# Reading a minibinder interface, change by change

A proline on a strand sits at the heart of this site on a bacterial 4Fe-4S Mo/W bis-MGD-type domain-containing protein. Around it lie a threonine-rich strand, several arginines and a helix bearing two methionines.

Target sequence: MSQALTCIVCPVGCSLNIDEEGHVSGNHCKRGLAFAKSETTNPTRVVTTTIAIEGAIYRRLPVVSSQPVPKSKMMEFVKAVQLIKVEAPVSCGDVILSDVLGLGIDVIASRTLKRCQDVK

Starting minibinder, 75 residues: MKWKDFSKRQQDNIENLGFMVEIMAKHGMSAEDLLMIILYDVSESKKDLKMMFRYLLDQVSEEDKIVVREILKML

Predicted structure:
Amino acid sequence: MSQALTCIVCPVGCSLNIDEEGHVSGNHCKRGLAFAKSETTNPTRVVTTTIAIEGAIYRRLPVVSSQPVPKSKMMEFVKAVQLIKVEAPVSCGDVILSDVLGLGIDVIASRTLKRCQDVK
Amino acid sequence: MKWKDFSKRQQDNIENLGFMVEIMAKHGMSAEDLLMIILYDVSESKKDLKMMFRYLLDQVSEEDKIVVREILKML
């Protein structure tokens, strides 16, 4: 039986079809092909959110998962990560929390935030 | 609305939303999933979020505009 999917690689949402041999059709790019194979076996998502930071000019730090998180764990991942508060400075790529939920997936800073100069 | 018309909190949120949009456009999170995270993460009304995303629409790359437009449709 063929399997129909909606591609989420970009917001357009291409309609994809996967035949019984695993051949993908309907993709407009190579990323859609990779998505279709992943979605049918183990749907995963790169996850982004923000966390609390002290000592920077902004109160939130954007972070991203180091690799795709199982879709079924996405909101648990976000909730676990949002319990964390960090101190500036933070550099893009710094590991904020390792092995989240025991998945072997880290959370890393997606931007650099310097320590704010003395607030006085 | 212009940048200066947003509060400092709102300016902070706009910058972080811009980074989240960029990540989603690059790595393929659905706009629906991203909005769910934003609504959980950001303590702003839907009206205020809509205003912030309208501002972002004018500021982001053409590639990222696709993401912003999809989010605006859901708000």

All structures and outcomes here come from computation, not from measured binding.

The starting design is the first lead. Its first helix runs along target Thr48, Thr50, Arg59 and Pro62, while its second covers target Met74, Met75, Val78 and Gln82. Every change is in the binder, and each variant is made from and compared with the current lead, which stays unless a replacement is named.

## Variant 1

Q: Is K26S with I37F harmful or helpful?

A: Very harmful, the prediction suggests. Binder Lys26 has no steady target contact, whereas Ile37 nestles against target Thr49, Met74 and Val78. A phenyl ring may crowd that spot, but no reliable pose emerges, and neither change is tested alone.

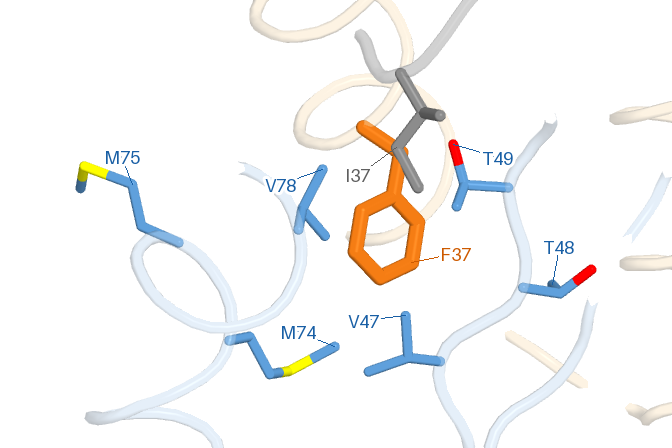
I37F near target Thr49, Met74 and Val78, with the old side chain gray, the new one orange and target residues blue. In every panel, a dashed line is a polar contact in that particular model; only those that persist from model to model count as bonds in the text.

## Variant 2

Q: Does I37H with D41N improve binding, or is it a liability?

A: It's a severe predicted liability. Binder Asp41 hydrogen-bonds to target Thr50 and Gln82 and pairs with Arg60. Removing its charge while making position 37 more polar may undermine the second helix's hold, though the variant cannot be placed confidently.

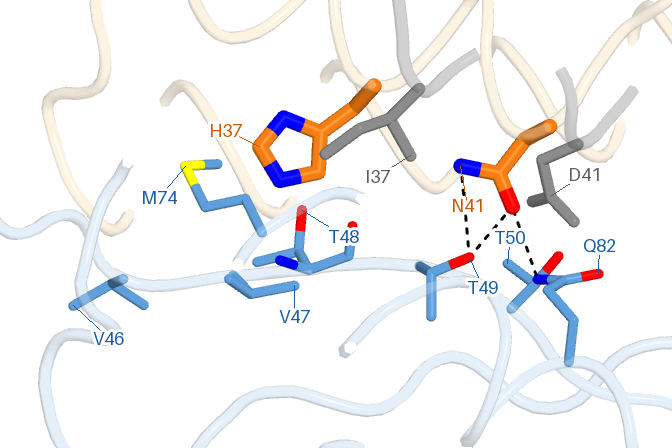
I37H and D41N near target Thr49, Thr50, Met74 and Gln82.

## Variant 3

Q: Is F19M with M24A likely to be harmful to binding?

A: No, it is predicted to be highly beneficial, and becomes the current lead. Binder Phe19 rests on target Pro62 and Arg111; in a shifted pose, Met19 reaches Thr50, Tyr58, Arg60 and Pro62. Binder Ala24 grazes target Thr48, whereas Met24 has no steady partner. Flexibility at 19, reduced bulk at 24, or both may let the first helix settle.

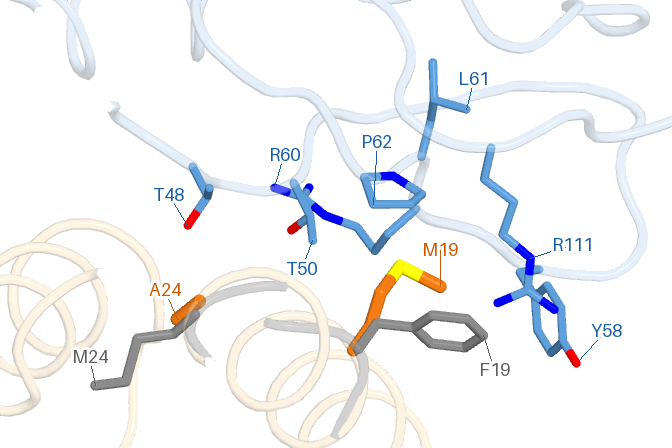
F19M and M24A near target Thr48, Tyr58 and Pro62, with the old binder overlaid on the new pose.

## Variant 4

Q: Is I23F with H27L harmful or helpful?

A: Very harmful, by the modelling. Binder Ile23 fits against target Thr48, Pro62, Val63 and Ser110, and binder His27 against Thr48 and Val64. Phenylalanine may be too bulky here, or leucine a poor substitute for histidine, but no dependable pose shows which.

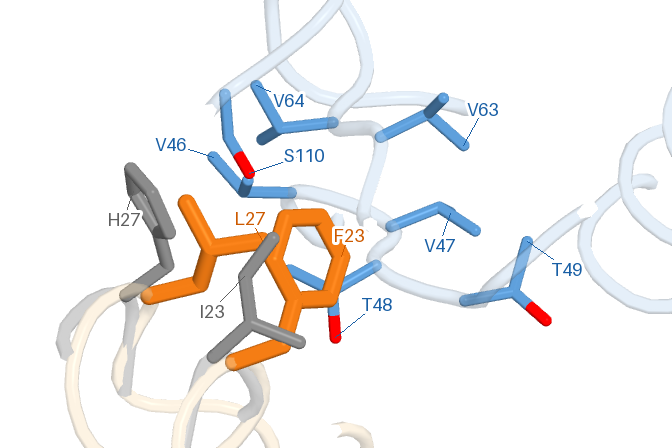
I23F and H27L laid onto the earlier pose, near target Thr48, Val64 and Ser110.

## Variant 5

Q: Does N16W improve binding, or is it a liability?

A: It's expected to be a major liability. Binder Asn16 hydrogen-bonds to target Thr50 and lies against Arg60. Tryptophan yields no convincing pose, plausibly because its large ring cannot reproduce that compact polar contact.

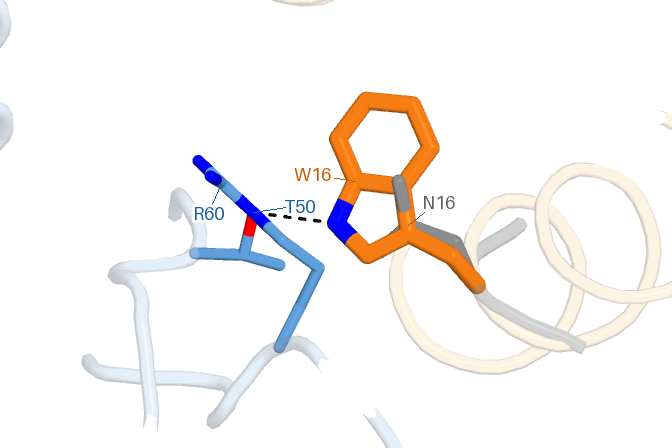
N16W beside target Thr50 and Arg60.

## Variant 6

Q: Is E22R with D33K likely to be harmful to binding?

A: Yes, it is predicted to be very harmful. Binder Glu22 skims target Arg111, while binder Asp33 forms a salt bridge with Arg45 and touches Met74. Both changes put positive charge near arginines, so repulsion is plausible, although the resulting pose is uncertain.

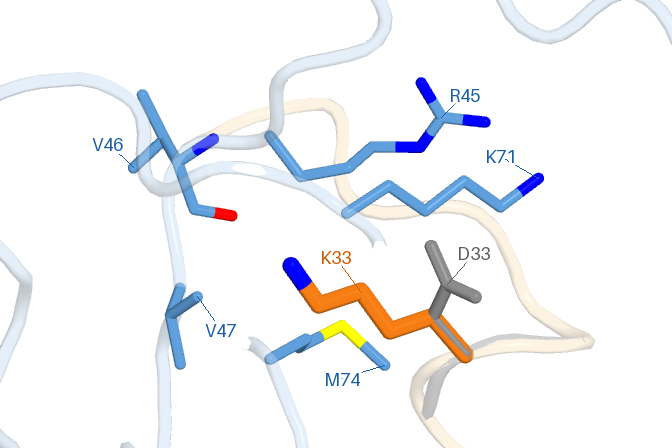
D33K laid onto the earlier pose, near target Arg45, Lys71 and Met74.

## Variant 7

Q: Is I23N harmful or helpful?

A: Helpful, the prediction suggests, and this becomes the current lead. Binder Asn23 keeps isoleucine's contacts with target Thr48 and Pro62, and adds hydrogen bonds to Ser110 and the backbones of Thr49 and Val63. An amide both donates and accepts hydrogen bonds, so it probably satisfies polar groups that a hydrocarbon merely covers.

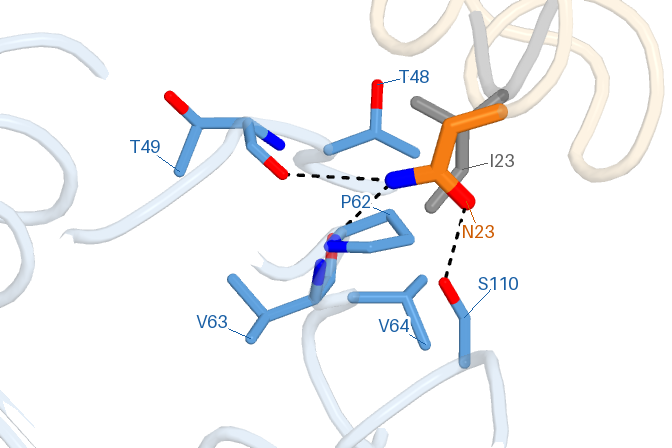
I23N among target Thr49, Pro62, Val63 and Ser110.

## Variant 8

Q: Does N23M with Y40M improve binding, or is it a liability?

A: It's a predicted liability. Binder Met23 still touches target Thr48 and Pro62 but loses asparagine's hydrogen bonds. Binder Met40 keeps tyrosine's contacts with target Met75 and Lys79 and adds Val78. The missing bonds seem the likelier cause, though neither change is isolated.

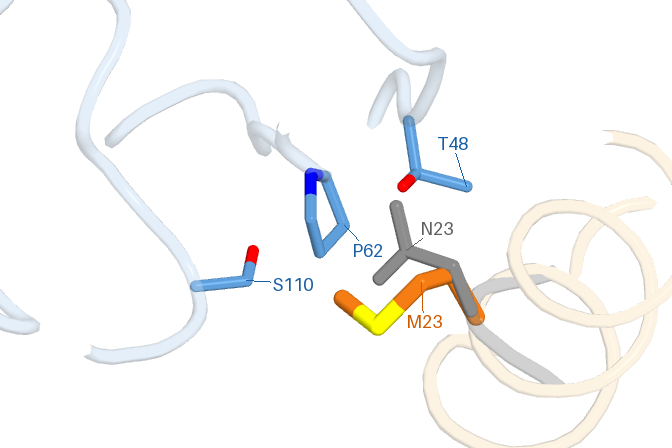
N23M near target Thr48, Pro62 and Ser110, with the old binder overlaid on the new pose.

## Variant 9

Q: Is D12A with I37L likely to be harmful to binding?

A: Yes, it is expected to be very harmful. Binder Ala12 cannot keep aspartate's salt bridge to target Arg59. Binder Leu37 retains target Val78 and adds Met75. The lost charge pair, leucine's different branching, or both could be responsible.

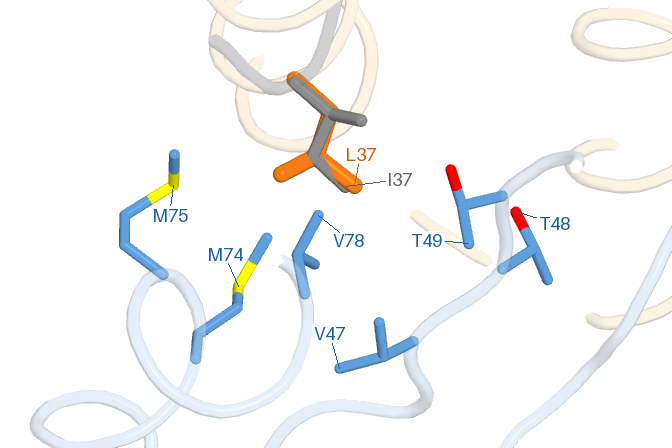
I37L near target Met74, Met75 and Val78.

## Variant 10

Q: Is M29L harmful or helpful?

A: Harmful, by the modelling. Met29, in the loop between the binder's first two helices, lies against target Val47 and Thr48. Leucine only brushes Val46 and Thr48, suggesting that its shorter, branched chain reaches this surface poorly.

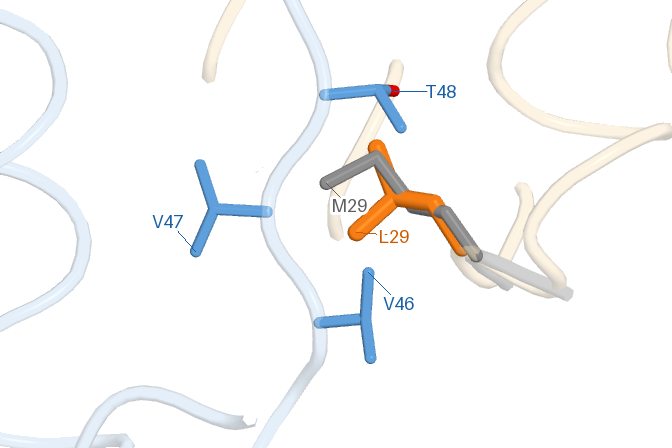
M29L beside target Val46, Val47 and Thr48.

## Variant 11

Q: Does K8L improve binding, or is it a liability?

A: Neither; it's predicted to be neutral, and is not kept. Binder Lys8 sits near the similarly charged target Arg59, while leucine makes no lasting contact. Any repulsion relieved seems to matter little.

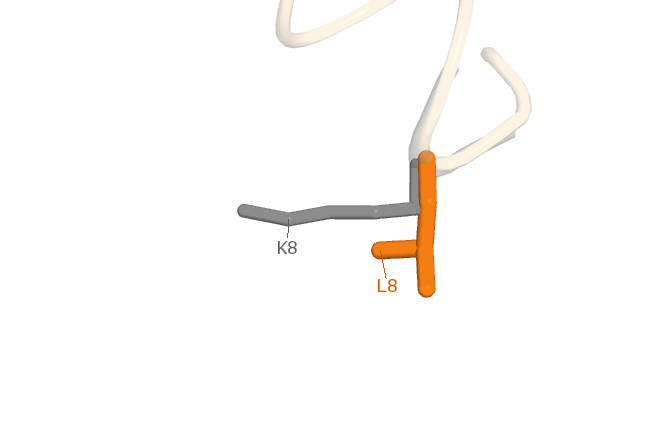
K8L, with the old binder overlaid on the new pose and no target residue near enough to draw.

## Variant 12

Q: Is A24Y with I37V likely to be harmful to binding?

A: Yes, the computed loss is large. Binder Val37 still touches target Val78, but Tyr24 gives up alanine's light contact with Thr48. Neighboring binder Asn23 loses target Pro62 and its bond to the Thr49 backbone, so the damage may be indirect, from either change.

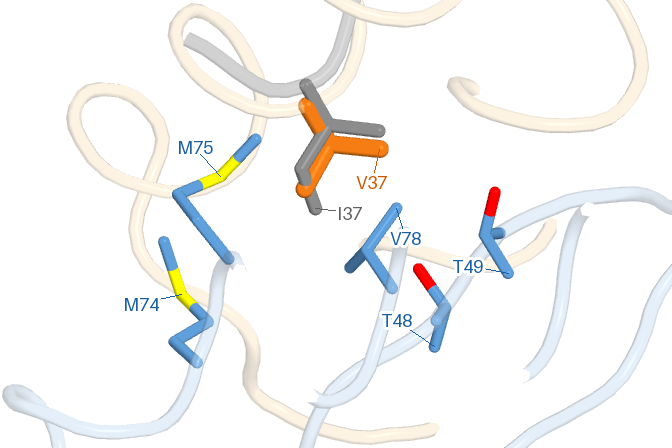
I37V near target Thr49, Met75 and Val78.

## Variant 13

Q: Is M29T harmful or helpful?

A: Neither, the prediction suggests, so binder Met29 stays. Threonine trades packing against target Val47 and Thr48 for hydrogen bonds to Thr48 and the Val46 backbone. Its hydroxyl may compensate for the shorter reach, as leucine cannot.

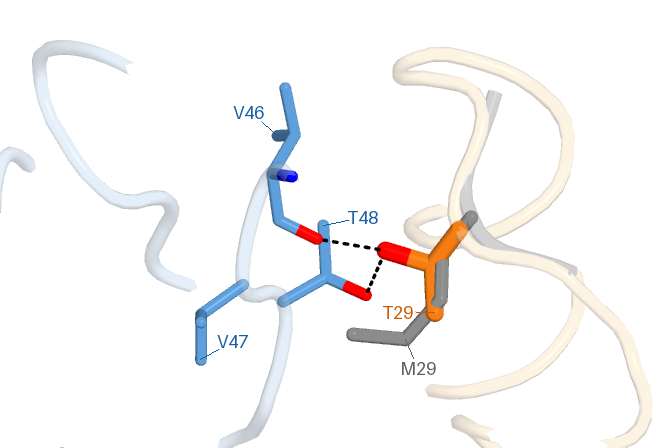
M29T beside target Val46, Val47 and Thr48.

## Variant 14

Q: Does A24L with D41N improve binding, or is it a liability?

A: It's a major liability in the modelling. Binder Leu24, like alanine, only grazes target Thr48. Binder Asn41 touches target Gln82 but loses aspartate's bridge to Arg60, and binder Asn23 swaps its bond to the target's Thr49 backbone for one to Thr48. Either disturbance could contribute.

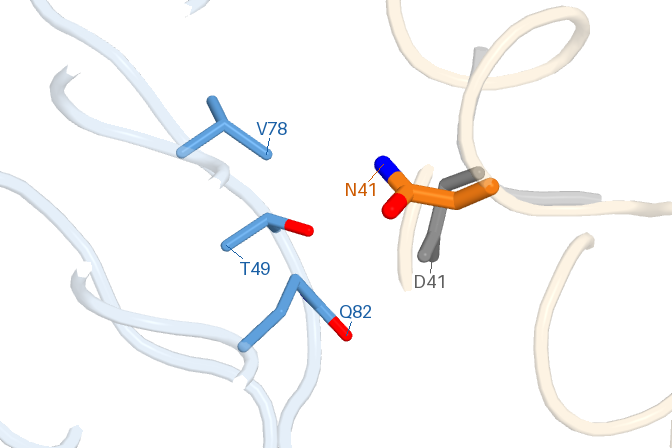
D41N near target Thr49, Val78 and Gln82, with the old binder overlaid on the new pose.

## Variant 15

Q: Is H27Y with I37W likely to be harmful to binding?

A: Yes, it is predicted to be very harmful. Binder Tyr27 keeps target Val64 but exchanges Thr48 for Ser110, while Trp37 gains no partner beyond Val78. Binder Asn23 loses target Pro62 and its Thr49 backbone bond, suggesting that added bulk disturbs the fit.

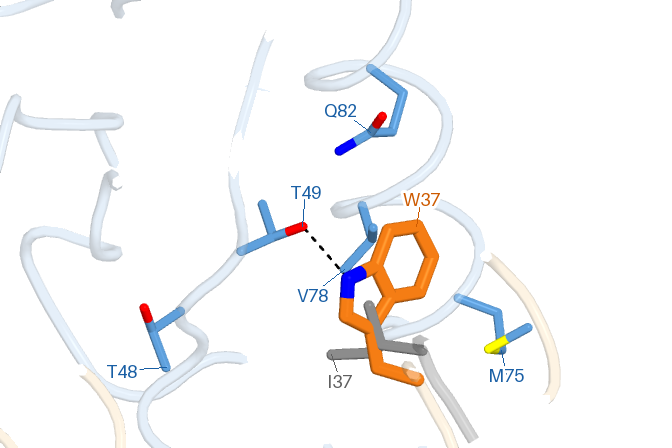
I37W near target Met75, Val78 and Gln82.

## Variant 16

Q: Is Y40R with D41Y harmful or helpful?

A: Helpful, by the modelling, and both changes enter the current lead. Binder Arg40 keeps target Met75 but releases Lys79. Binder Tyr41 trades the Arg60 salt bridge for packing against target Val78 and Gln82, and binder Ile37 gains Met75. Better coverage of the target helix may outweigh the lost charge pair, though credit belongs to the changes jointly.

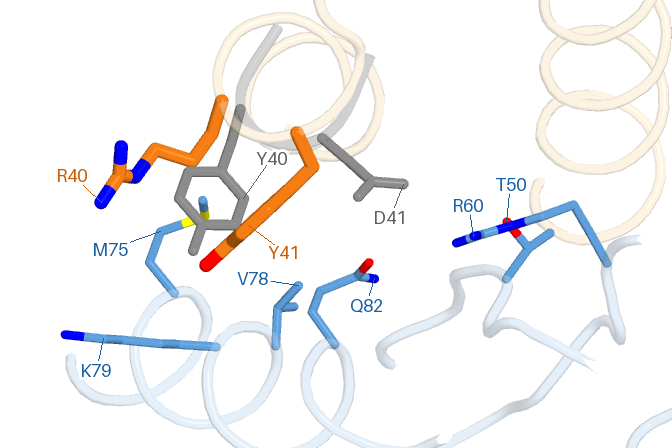
D41Y and Y40R near target Arg60, Met75, Val78 and Gln82.

## Variant 17

Q: Does M29L with Y41D improve binding, or is it a liability?

A: It's a predicted liability. Binder Leu29 again loosens methionine's contact with target Val47 and Thr48, while Asp41 keeps target Gln82 but loses Val78 without regaining the Arg60 bridge. Since M29L is unfavorable alone, the cost of removing tyrosine remains unclear.

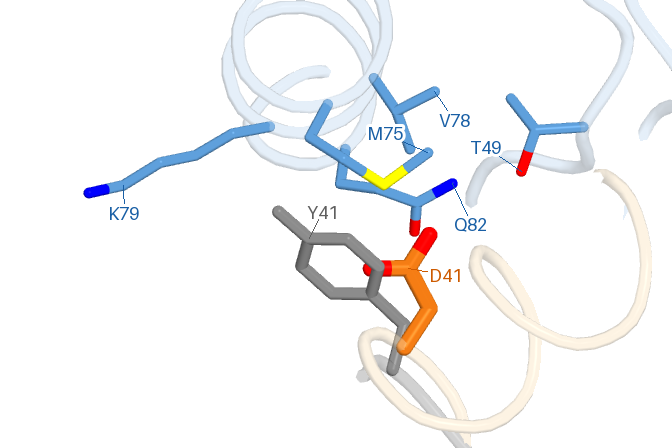
Y41D near target Val78, Lys79 and Gln82.

## Variant 18

Q: Is N16D with N23D likely to be harmful to binding?

A: Yes, a large loss is expected. Binder Asp16 keeps its bond to target Thr50 and adds a salt bridge to Arg60. Binder Asp23 pairs with target Arg111 but loses both backbone bonds, and binder Met19 slips off Thr50 and Pro62. Aspartate lacks asparagine's hydrogen-bond donor, and new charge pairs apparently fail to compensate.

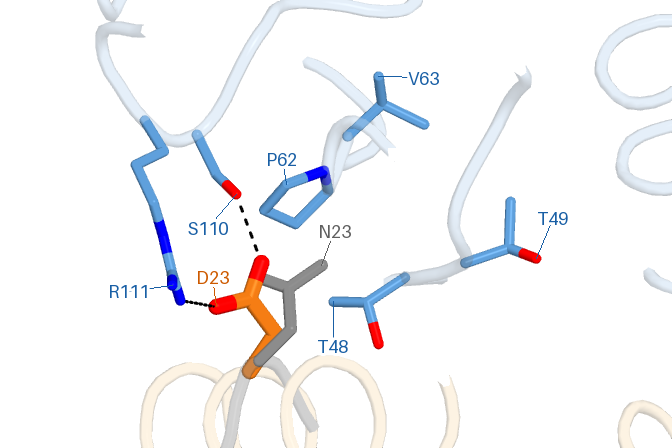
N23D among target Thr49, Val63, Ser110 and Arg111.

## Variant 19

Q: Is M19Y with A24S harmful or helpful?

A: Very harmful, the prediction suggests. Binder Met19 spans target Thr50, Tyr58, Arg60, Leu61 and Pro62, whereas Tyr19 rests on Pro62 and Arg111, as phenylalanine does. Binder Ser24 loses touch with target Thr48. The pose shifts, breaking the binder's Asp12 bridge to target Arg59 and its Asn16 bond to Thr50. A rigid ring may not fit methionine's niche, though serine could contribute.

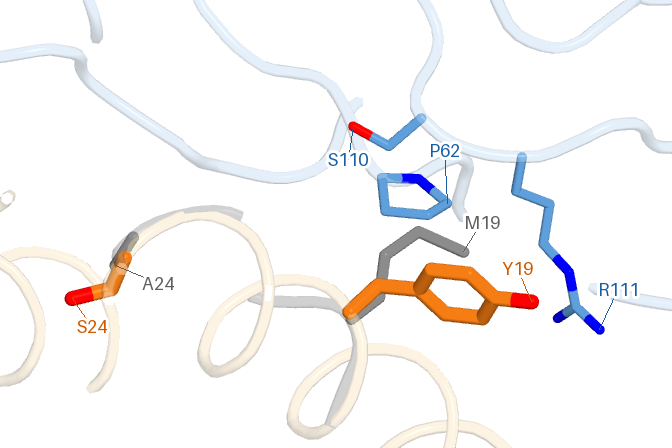
M19Y and A24S near target Pro62, Ser110 and Arg111, with the old binder overlaid on the new pose.

## What this target wants

The best design is variant 16, which carries F19M, M24A, I23N, Y40R and D41Y. Its interface is confidently modelled and predicted to be far better than the starting one.

Final sequence: MKWKDFSKRQQDNIENLGMMVENAAKHGMSAEDLLMIILRYVSESKKDLKMMFRYLLDQVSEEDKIVVREILKML

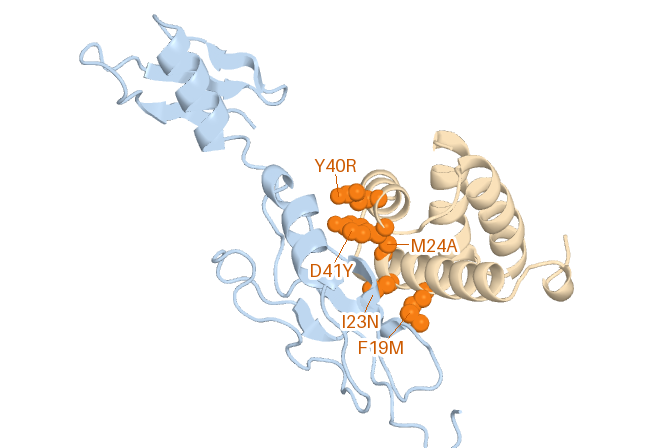
The final complex, with the target pale blue, the binder pale orange and side chains that differ from the start as orange spheres.

On the binder's first helix, the predictions favor flexible Met19 beside target Pro62, paired with small Ala24, and a neutral amide at 23 that bonds to the target's strand backbones. Asn23 has the clearest individual support. They also favor keeping binder Asn16 at target Thr50 and, less certainly, Asp12 at Arg59 and His27 at Thr48 and Val64. Binder position 29 accepts either methionine's reach or threonine's hydrogen bonds.

Against the target helix, the predictions favor binder Ile37 with the Arg40 and Tyr41 pair, covering target Met75, Val78 and Gln82.

They disfavor tryptophan at binder position 16 and leucine at 29. On the weaker evidence of paired changes, they also argue against rings at 19, 23 or 37, bulk at 24, asparagine at 41, positive charge at 22 and 33, and trading Asn23's backbone bonds for salt bridges.